The binder, a nanobody, covered a patch of strands and short helices on a CENP-V/GFA domain-containing protein, where exposed backbone lay among charged and hydrophobic side chains. All structures and binding changes described here were computed from modelled interfaces, and none was measured.

Target sequence: MIKGQCLCGAIQYEYLGEIEQSILCYCQHCKLAQGSVAGWNSPLDQSKFRIVQGIKYLKEYFHTEHKARVFCMECASPIYSYRKDLAGVIRLRLGTVTEGSIPAPTEEFFTEQKPDFLDIKK

Starting nanobody: QVQLVETGGGLVQPGGSLRLSCTASGFEFDDYVMNWVRQAPGKGLEWLSGIYSTAGLIYYADSVKGRFTISRDNAKNTLYLQMNSLQPDDTAVYFCAKSDGFPRGGYVDRDDFDYWGQGTQVTVSS

Folding the sequences together gives this model.
């Protein structure tokens, strides 16, 4: 079982499955939406995903008519995204996971937009 | 004061349909998960379905998936349960309940929910 929360802890969630994909996306939308060098997410079966506490703190932002980014209204932590035209799937922000195993990233998208400094040497 | 009032229960024959309603007051309806829970005679509290007003979050227990449909009208502060293909083992008192998140499913405790309605009786018999 996977558990996670927003920064302030008001929102808590559970996933009754395993994280099978660990994806880094370097597209500009992911960087802007998360204030980071990449988006780090996994597509999950929505039927196994539950907001177990703090449902009223969820806020949606529709970037396009079909794609919503969901975050905590109190602390701004991004939690997941979904598409209205793709039922049954949410994309969890893996940085919010506090319990459970997350595999090392196996997929990278938009690598030509990957910042050069991410190849930091030891 | 929080109030949840269920209506629409009654006697129906096997294979029939009923639509339950739950009118809510005393809290910001949109801010909560609204749930249907039932208790059959001599049984525990079985969570059936829950819905949040946004984010596409609707869940059903396996026992009712495909037969029951949950919906809400936030302008009327009303929760609905459309029940089709009713069978005798659907006989129970049906409760409306509010919560701060979704339960995992299965049998639940009274303390899993902030507030409960009085319940409405549904009887399915030939």
């Amino acid at each position: 079982m996977i558990k996670g929360q927003c920064l302030c802890g008001a929102i808590q969630y559970e996933y009754l499955g395993e994280i099978e994909q660990s994806i880094l996306c370097y597209c500009q939308h992911c960087k802007l939406a998360q204030g980071s060098v990449a988006g780090w997410n996994s597509p999950l079966d929505q039927s196994k995903f539950r907001i177990v506490q703090g449902i009223k703190y969820l806020k949606e932002y529709f970037h396009t008519e079909h794609k919503a980014r969901v975050f905590c209204m109190e602390c701004a932590s991004p939690i997941y995204s979904y598409r209205k035209d793709l039922a049954g799937v949410i994309r969890l922000r893996l940085g919010t996971v506090t319990e459970g195993s997350i595999p090392a990233p196996t997929e990278e998208f938009f690598t030509e937009q990957k910042p050069d400094f991410l190849d930091i040497k030891k | 004061q929080v109030q949840l009032v269920e209506t629409g229960g009654g006697l129906v024959q096997p294979g029939g349909s009923l639509r339950l309603s739950c009118t809510a007051s005393g809290f910001e309806f949109d801010d909560y998960v609204m749930n249907w829970v039932r208790q059959a005679p001599g049984k525990g509290l079985e969570w059936l379905s829950g819905i949040y007003s946004t984010a596409g979050l609707i869940y059903y227990a396996d026992s009712v998936k495909g037969r029951f449909t949950i919906s809400r009208d936030n302008a009327k502060n009303t929760l609905y349960l459309q029940m089709n293909s009713l069978q005798p083992d659907d006989t129970a008192v049906y409760f409306c309940a509010k919560s701060d998140g979704f339960p995992r499913g299965g049998y639940v405790d009274r303390d899993d929910f902030d507030y409960w309605g009085q319940g409405t009786q549904v009887t399915v018999s030939s």

Numbering runs sequentially along each chain, not by an antibody scheme. At the start, Asp31 and Val33 of the binder's first loop, CDR1, rested on target Lys56 and Ile55 respectively. CDR2 reached target residues between Gln46 and Glu60, while CDR3 paired with the backbone of target Ile51, Gly54 and Ile55. A script chose the swaps, making each mutant from the best design so far.

## Mutant 1: positions 53, 56 and 104

The swaps were Ser53Asn, Gly56Gln and Arg104Leu. Ser53 had no steady contact, and the Gly56 backbone hydrogen-bonded to target Gln46. Arg104 touched target Met1 and formed a salt bridge with Glu14, but lay near the target's like-charged Lys3.

The three-swap change seemed to help predicted binding and was kept. Gln56 retained the backbone bond and both touched and hydrogen-bonded to target Tyr82, while Leu104 settled against target Glu14 and Arg50. Asn53 found no partner, and binder Ala55 lost its bond to target Glu60. The longer reach at 56 or relief of charge repulsion at 104 could explain the gain.

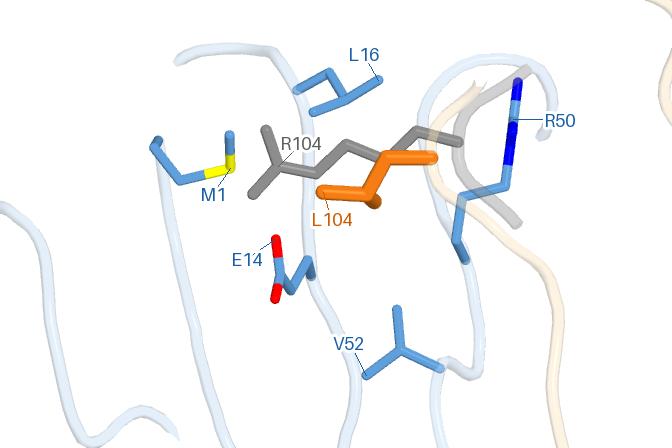
Arg104Leu near target Met1, Glu14, Arg50 and Val52, with the old side chain gray, the new one orange and target residues blue. In every panel, a dashed line is a polar contact in that particular model; the text goes by what most predictions agree on, which may be fewer bonds.

## Mutant 2: positions 100, 102 and 103

Asp100Phe, Phe102Lys and Pro103Gln altered CDR3. Asp100 had bonded to the backbone of target Gly54 and Ile55. Phe102 had lain against target Arg50 and paired backbones with Ile51, and the Pro103 backbone had bonded to that same arginine.

As I read the prediction, this was a large loss for binding, and it was dropped. The model could not place the nanobody reliably. Lysine beside target Arg50 may have been repelled, though any of the swaps could have disturbed the backbone pairing.

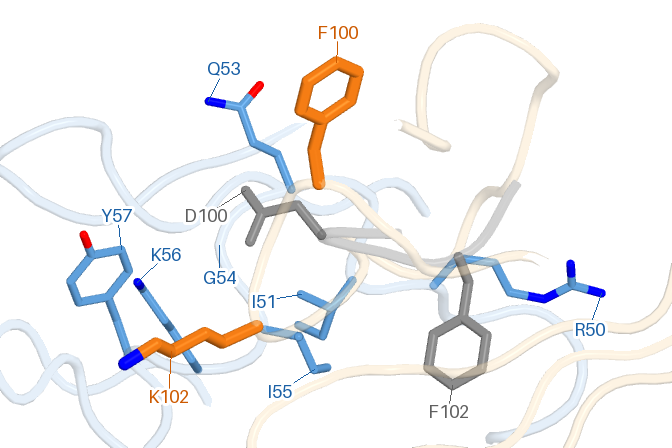
Asp100Phe and Phe102Lys laid onto the earlier pose, beside target Arg50, Ile51, Gly54 and Ile55.

## Mutant 3: positions 52 and 54

Tyr52Ser and Thr54Ser shortened side chains in CDR2. Tyr52 had leaned on target Ile55, while Thr54 had no lasting contact.

Note on this pair: it improved predicted affinity and was carried forward. Ser52 still touched target Ile55, and Ser54 grazed target Glu60. Binder Gln56 moved its hydrogen bond from target Tyr82 to Tyr80, Leu57 met target Gln46, and Asp100 met target Gln53. Removing bulk may have let the loops settle closer.

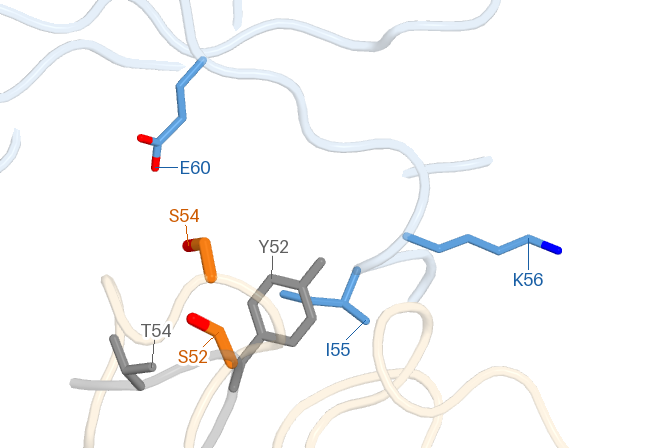
Tyr52Ser and Thr54Ser with target Ile55, Lys56 and Glu60.

## Mutant 4: positions 30, 55, 107 and 109

Asp30Asn, Ala55Gly, Tyr107Glu and Asp109Ser all replaced residues without a steady hold on the target.

The change seemed to help in the model, and all four swaps stayed. The new residues made no steady contacts either, but binder Asn53 gained a hydrogen bond to the backbone of target Ile55, and Leu104 reached target Val52. An indirect effect on loop shape was plausible, with no single swap identifiable as the cause.

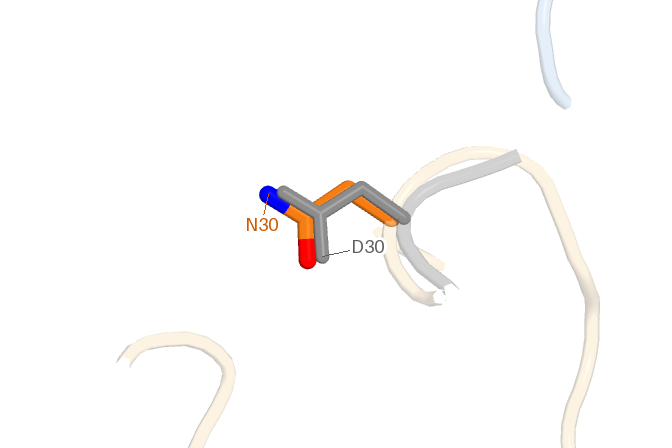
Asp30Asn, with no target residue close enough to draw.

## Mutant 5: position 111

Asp111Gly removed a CDR3 carboxylate that had no regular partner on the target.

The way I saw it, Asp111Gly was a non-event for predicted binding, and it was not kept. Glycine made no contact either, suggesting that this side chain mattered little to the interface.

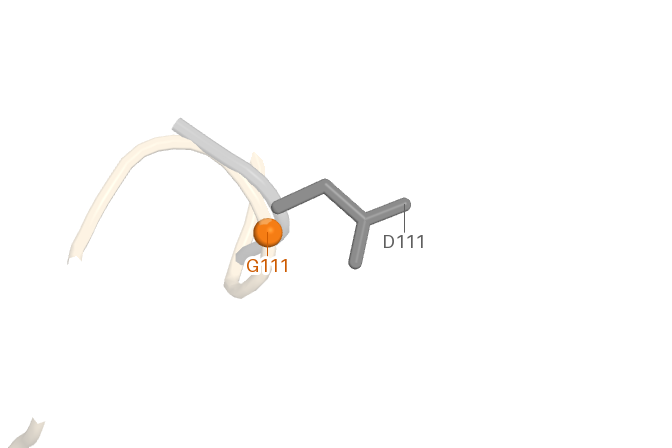
Asp111Gly, with no target residue within drawing range.

## Mutant 6: positions 33, 101 and 102

This mutant combined Val33Leu, Gly101Ala and Phe102Arg. Val33 had touched target Ile55, Gly101 had skimmed target Ile51 through Gln53, and Phe102 had engaged target Arg50 and Ile51.

Note on the trio: it sharply weakened predicted affinity and was discarded. No dependable bound arrangement emerged. Arginine facing the target's arginine was one suspect, and crowding at binder positions 33 and 101 another.

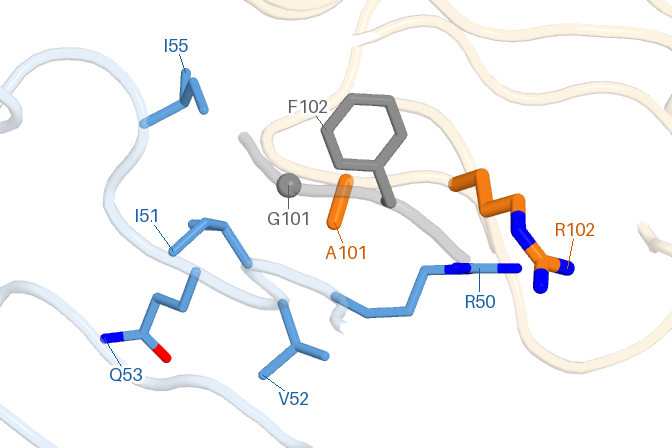
Phe102Arg and Gly101Ala laid onto the earlier pose, near target Arg50, Ile51, Val52 and Gln53.

## Mutant 7: position 102

Phe102Leu came alone, replacing the ring that lay against target Arg50 with a smaller, branched hydrophobic group.

The Phe102Leu change seemed to hurt predicted binding badly, so phenylalanine stayed. Leu102 preserved the backbone bond to target Ile51 but lost the contact with Arg50. Hydrophobicity alone was apparently insufficient. A flat aromatic face can stack against arginine and attract its positive charge, which may be what leucine lacked.

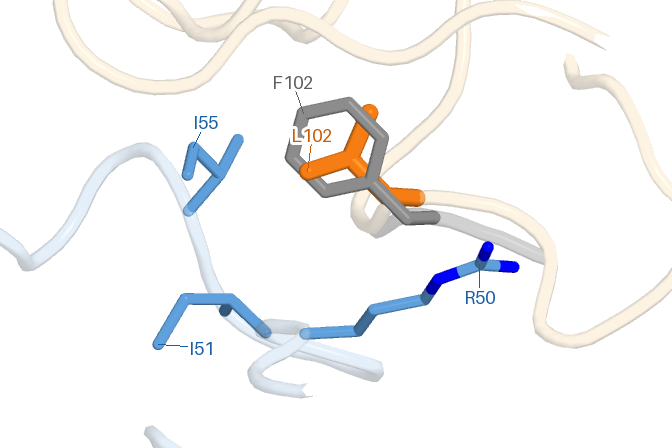
Phe102Leu with target Arg50, Ile51 and Ile55.

## Mutant 8: positions 56, 57 and 102

The swaps were Gln56Tyr, Leu57Ile and Phe102Gln. Gln56 had engaged target Tyr80 and Tyr82, Leu57 target Gln46, and Phe102 target Arg50 and Ile51.

To my eye, this was a heavy loss for modelled binding, and it was set aside. The binder's placement became uncertain. Losing the ring at 102 might have sufficed, given Phe102Leu, but the CDR2 swaps could have contributed.

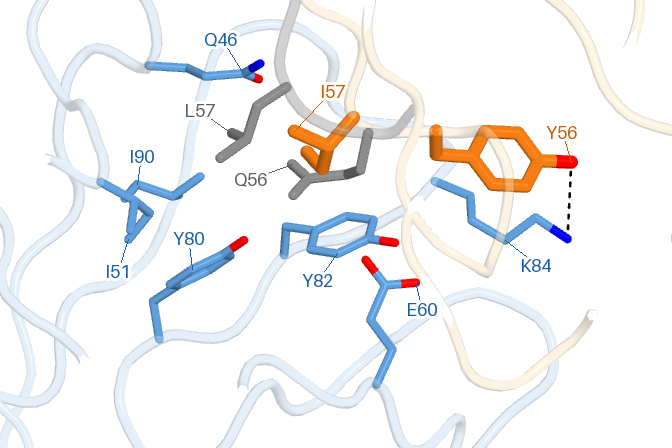
Gln56Tyr and Leu57Ile near target Gln46, Tyr80, Tyr82 and Ile90.

## Mutant 9: position 106

Gly106Thr added a small, branched side chain at a CDR3 position with no steady target contact.

Note on Gly106Thr: it improved predicted affinity and joined the best design so far. Thr106 had no steady partner either, so contacts did not explain the gain. Threonine restricts the backbone more than glycine and might have steadied the loop.

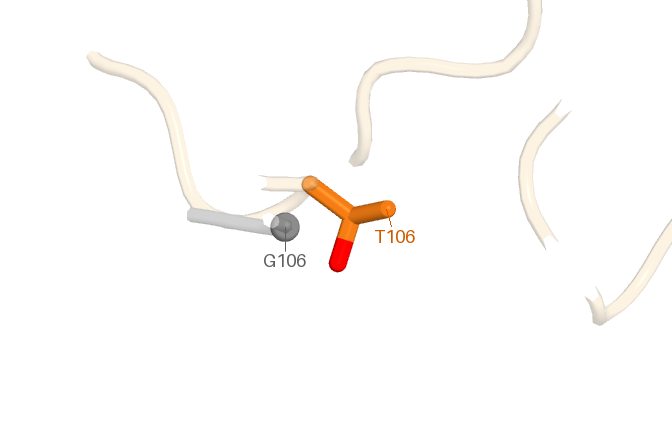
Gly106Thr, with no target residue near enough to show.

## Mutant 10: positions 59 and 100

Tyr59Trp accompanied Asp100Phe. Tyr59 had hydrogen-bonded to the backbone of target Gln46 and Phe49 while touching Ser47 and Arg50. Asp100 had touched target Gln53 and bonded to the backbone of Gly54 and Ile55.

The double change seemed to hurt greatly in the model and was rejected. No trustworthy complex was available to inspect. Each swap removed a polar group bonded to target backbone and added bulk, so either could have been responsible.

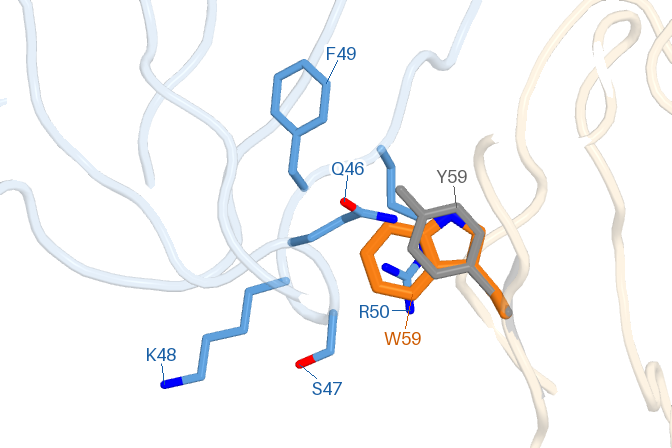
Tyr59Trp laid onto the earlier pose, beside target Gln46, Ser47, Phe49 and Arg50.

## Mutant 11: positions 28, 56, 104 and 112

Glu28Thr and Asp112Glu, at positions without steady contacts, came with Gln56Phe and Leu104Arg. Gln56 had bonded to target Gln46 and Tyr80 and touched Tyr82. Leu104 had rested on target Glu14, Arg50 and Val52.

I read this set as a loss for predicted binding, and it went no further. Phe56 touched target Gln46, Tyr80, Tyr82 and Ile90 but lacked the hydrogen bond to Tyr80. Arg104 regained the salt bridge with target Glu14 and lost contact with Arg50. The new contacts apparently did not repay those given up.

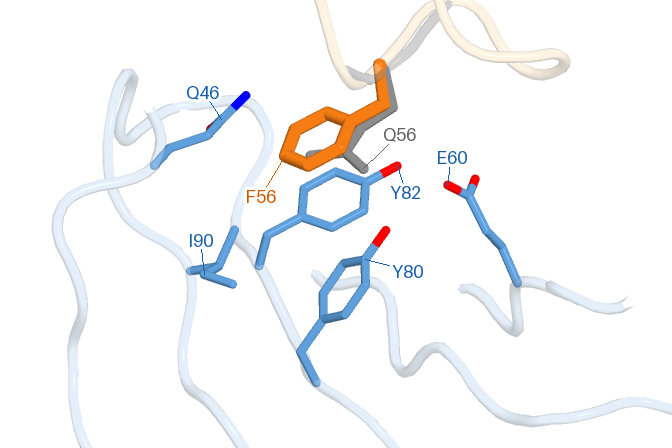
Gln56Phe among target Gln46, Tyr80, Tyr82 and Ile90.

## Mutant 12: positions 28, 30, 56 and 107

Glu28Thr and Gln56Phe returned with Asn30Lys and Glu107Lys. Of the old residues, only Gln56 had steadily held the target, at Gln46, Tyr80 and Tyr82.

Note on this combination: it weakened computed affinity and was not adopted. Phe56 lay against target Gln46, Tyr82 and Ile90 without glutamine's hydrogen bonds. Binder Asn53 gained packing against target Ile55, while Asp100 left target Gln53. The missing bonds were a plausible cause, although the added positive charge could also have mattered.

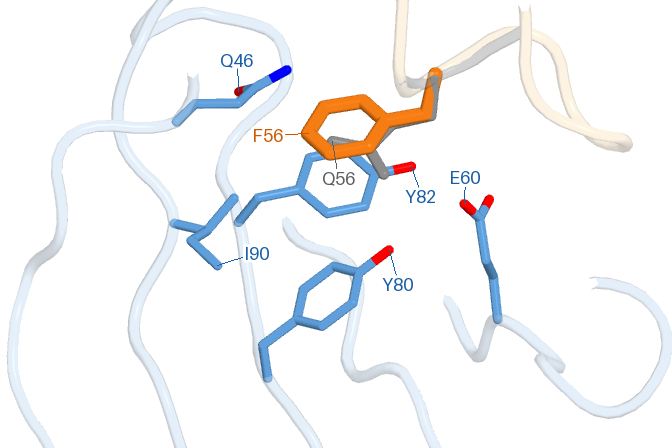
Gln56Phe with target Gln46, Glu60, Tyr80, Tyr82 and Ile90.

## Mutant 13: positions 54 and 59

Ser54Tyr was paired with Tyr59Gln. Ser54 had only brushed target Glu60, and Tyr59 had spanned target Gln46, Ser47, Phe49 and Arg50.

The change seemed to hurt predicted binding severely and was dropped. Gln59 still bonded to the backbone of target Phe49 but lost tyrosine's other contacts. Tyr54 pressed against target Glu60 and Asn53 against target Ile55. The binder's Pro103 and Leu104 gained backbone bonds to target Arg50, though Leu104 stopped packing there. I suspected that losing the ring at 59 outweighed these additions.

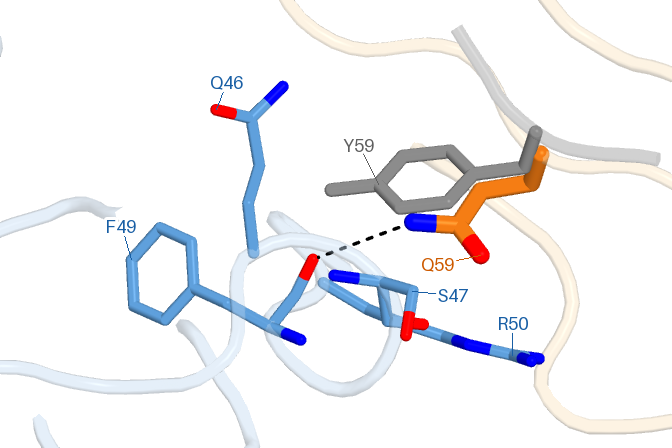
Tyr59Gln beside target Gln46, Ser47, Phe49 and Arg50.

## Mutant 14: positions 31 and 56

Asp31Trp and Gln56Tyr introduced aromatic rings. Asp31 had rested on target Lys56, and binder Gln56 had engaged target Gln46, Tyr80 and Tyr82.

As I saw it, the pair was a large loss for computed binding, and neither swap stayed. Trp31 still touched target Lys56, while Tyr56 bonded to target Gln46 and lay against it and Tyr82. The bond to target Tyr80 was again missing, and removing the negative charge beside the target's lysine may have added to the cost.

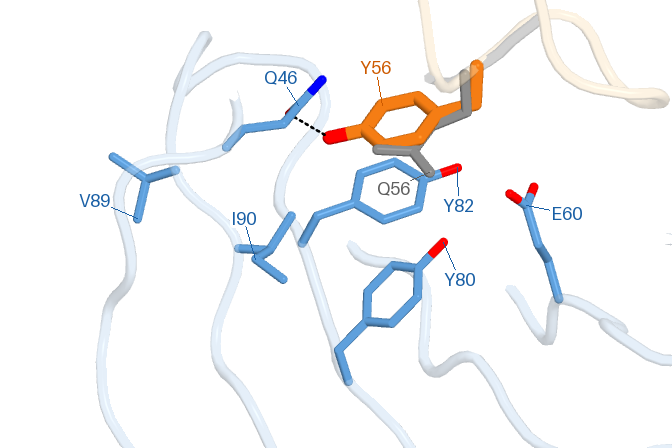
Gln56Tyr among target Gln46, Tyr80, Tyr82 and Ile90.

## Mutant 15: positions 53, 103 and 104

The swaps were Asn53Glu, Pro103Trp and Leu104Asn. Asn53 had lightly touched target Ile55 and Lys56, Pro103 had grazed target Arg50, and Leu104 had covered target Glu14, Arg50 and Val52.

Note on these swaps: they greatly weakened expected affinity and were discarded. The model found no convincing placement. Replacing both the rigid proline and the hydrophobic leucine may have unsettled the loop carrying binder Phe102.

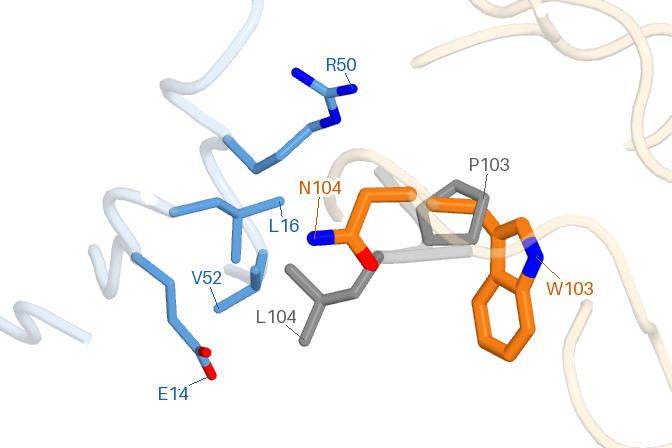
Leu104Asn and Pro103Trp laid onto the earlier pose, near target Glu14, Leu16, Arg50 and Val52.

## Mutant 16: positions 31, 56, 57 and 102

Asp31Trp and Gln56Tyr reappeared with Leu57Met and Phe102Val. Asp31 had touched target Lys56, the two CDR2 residues had covered target Gln46, Tyr80 and Tyr82, and Phe102 had held target Arg50 and Ile51.

The change seemed to hurt modelled binding badly and was rejected. The bound geometry was too uncertain to read. The result fitted the earlier losses with Asp31Trp plus Gln56Tyr and with an aliphatic residue at 102.

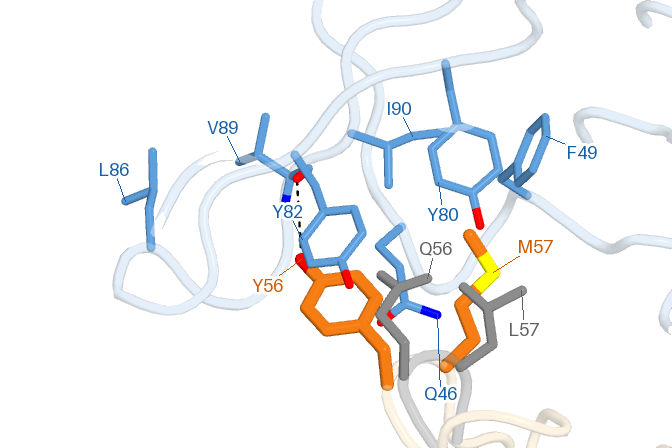
Gln56Tyr and Leu57Met near target Gln46, Phe49, Tyr80 and Tyr82.

## Mutant 17: positions 53, 54, 58 and 102

Asn53Asp, Ser54Ile and Ile58Leu came with Phe102Gln. Asn53 had brushed target Ile55 and Lys56, Ser54 target Glu60, and Ile58 target Gln46. Phe102 had lain on target Arg50 and bonded to Ile51.

I took this as a large loss for predicted binding, and it was not kept. No reliable complex formed in the model. The missing ring at 102 was the likeliest cause, though the other swaps were not tested separately.

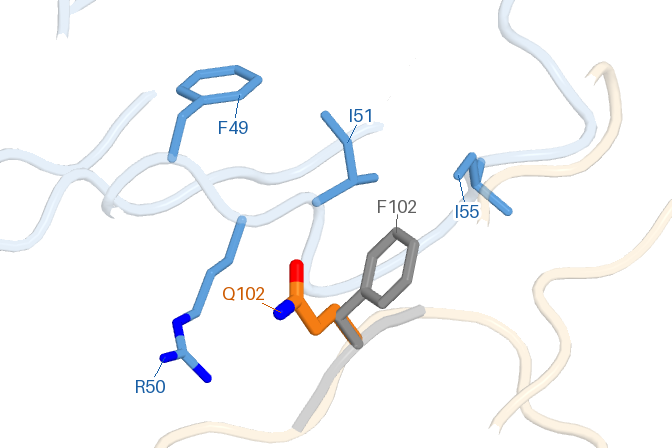
Phe102Gln with target Phe49, Arg50, Ile51 and Ile55.

## The resulting design

The overall best was mutant 9, carrying Asp30Asn, Tyr52Ser, Ser53Asn, Thr54Ser, Ala55Gly, Gly56Gln, Arg104Leu, Gly106Thr, Tyr107Glu and Asp109Ser. Its predicted binding was far better than the starting nanobody's, with moderate confidence in the modelled interface.

Final sequence: QVQLVETGGGLVQPGGSLRLSCTASGFEFNDYVMNWVRQAPGKGLEWLSGISNSGQLIYYADSVKGRFTISRDNAKNTLYLQMNSLQPDDTAVYFCAKSDGFPLGTEVSRDDFDYWGQGTQVTVSS

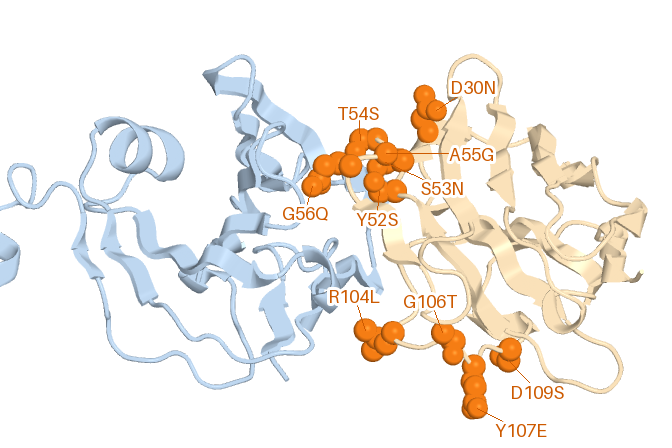
The whole final complex, with the target pale blue, the binder pale orange and side chains that differ from the start as orange spheres.

The predictions favored a CDR3 that paired with the target's exposed backbone, with Asp100 at target Gly54 and Ile55 and Phe102 at target Ile51. The phenylalanine ring against target Arg50 was the clearest preference: every mutant lacking it fared far worse, including the lone leucine swap. Threonine was favored over glycine at binder position 106 despite making no steady contact.

Other preferences rested on grouped swaps and were less certain. The predictions favored binder Tyr59 for both packing and backbone hydrogen bonds, polar Gln56 reaching target Tyr80, hydrophobic Leu104 over target Glu14, Arg50 and Val52, and small residues at binder positions 52, 54 and 55. Binder Asp31, Val33 and Leu57 completed the interface at target Lys56, Ile55 and Gln46 respectively. The predictions argued against non-aromatic residues at binder position 102, aromatic rings at 56 or 100, and replacing Tyr59.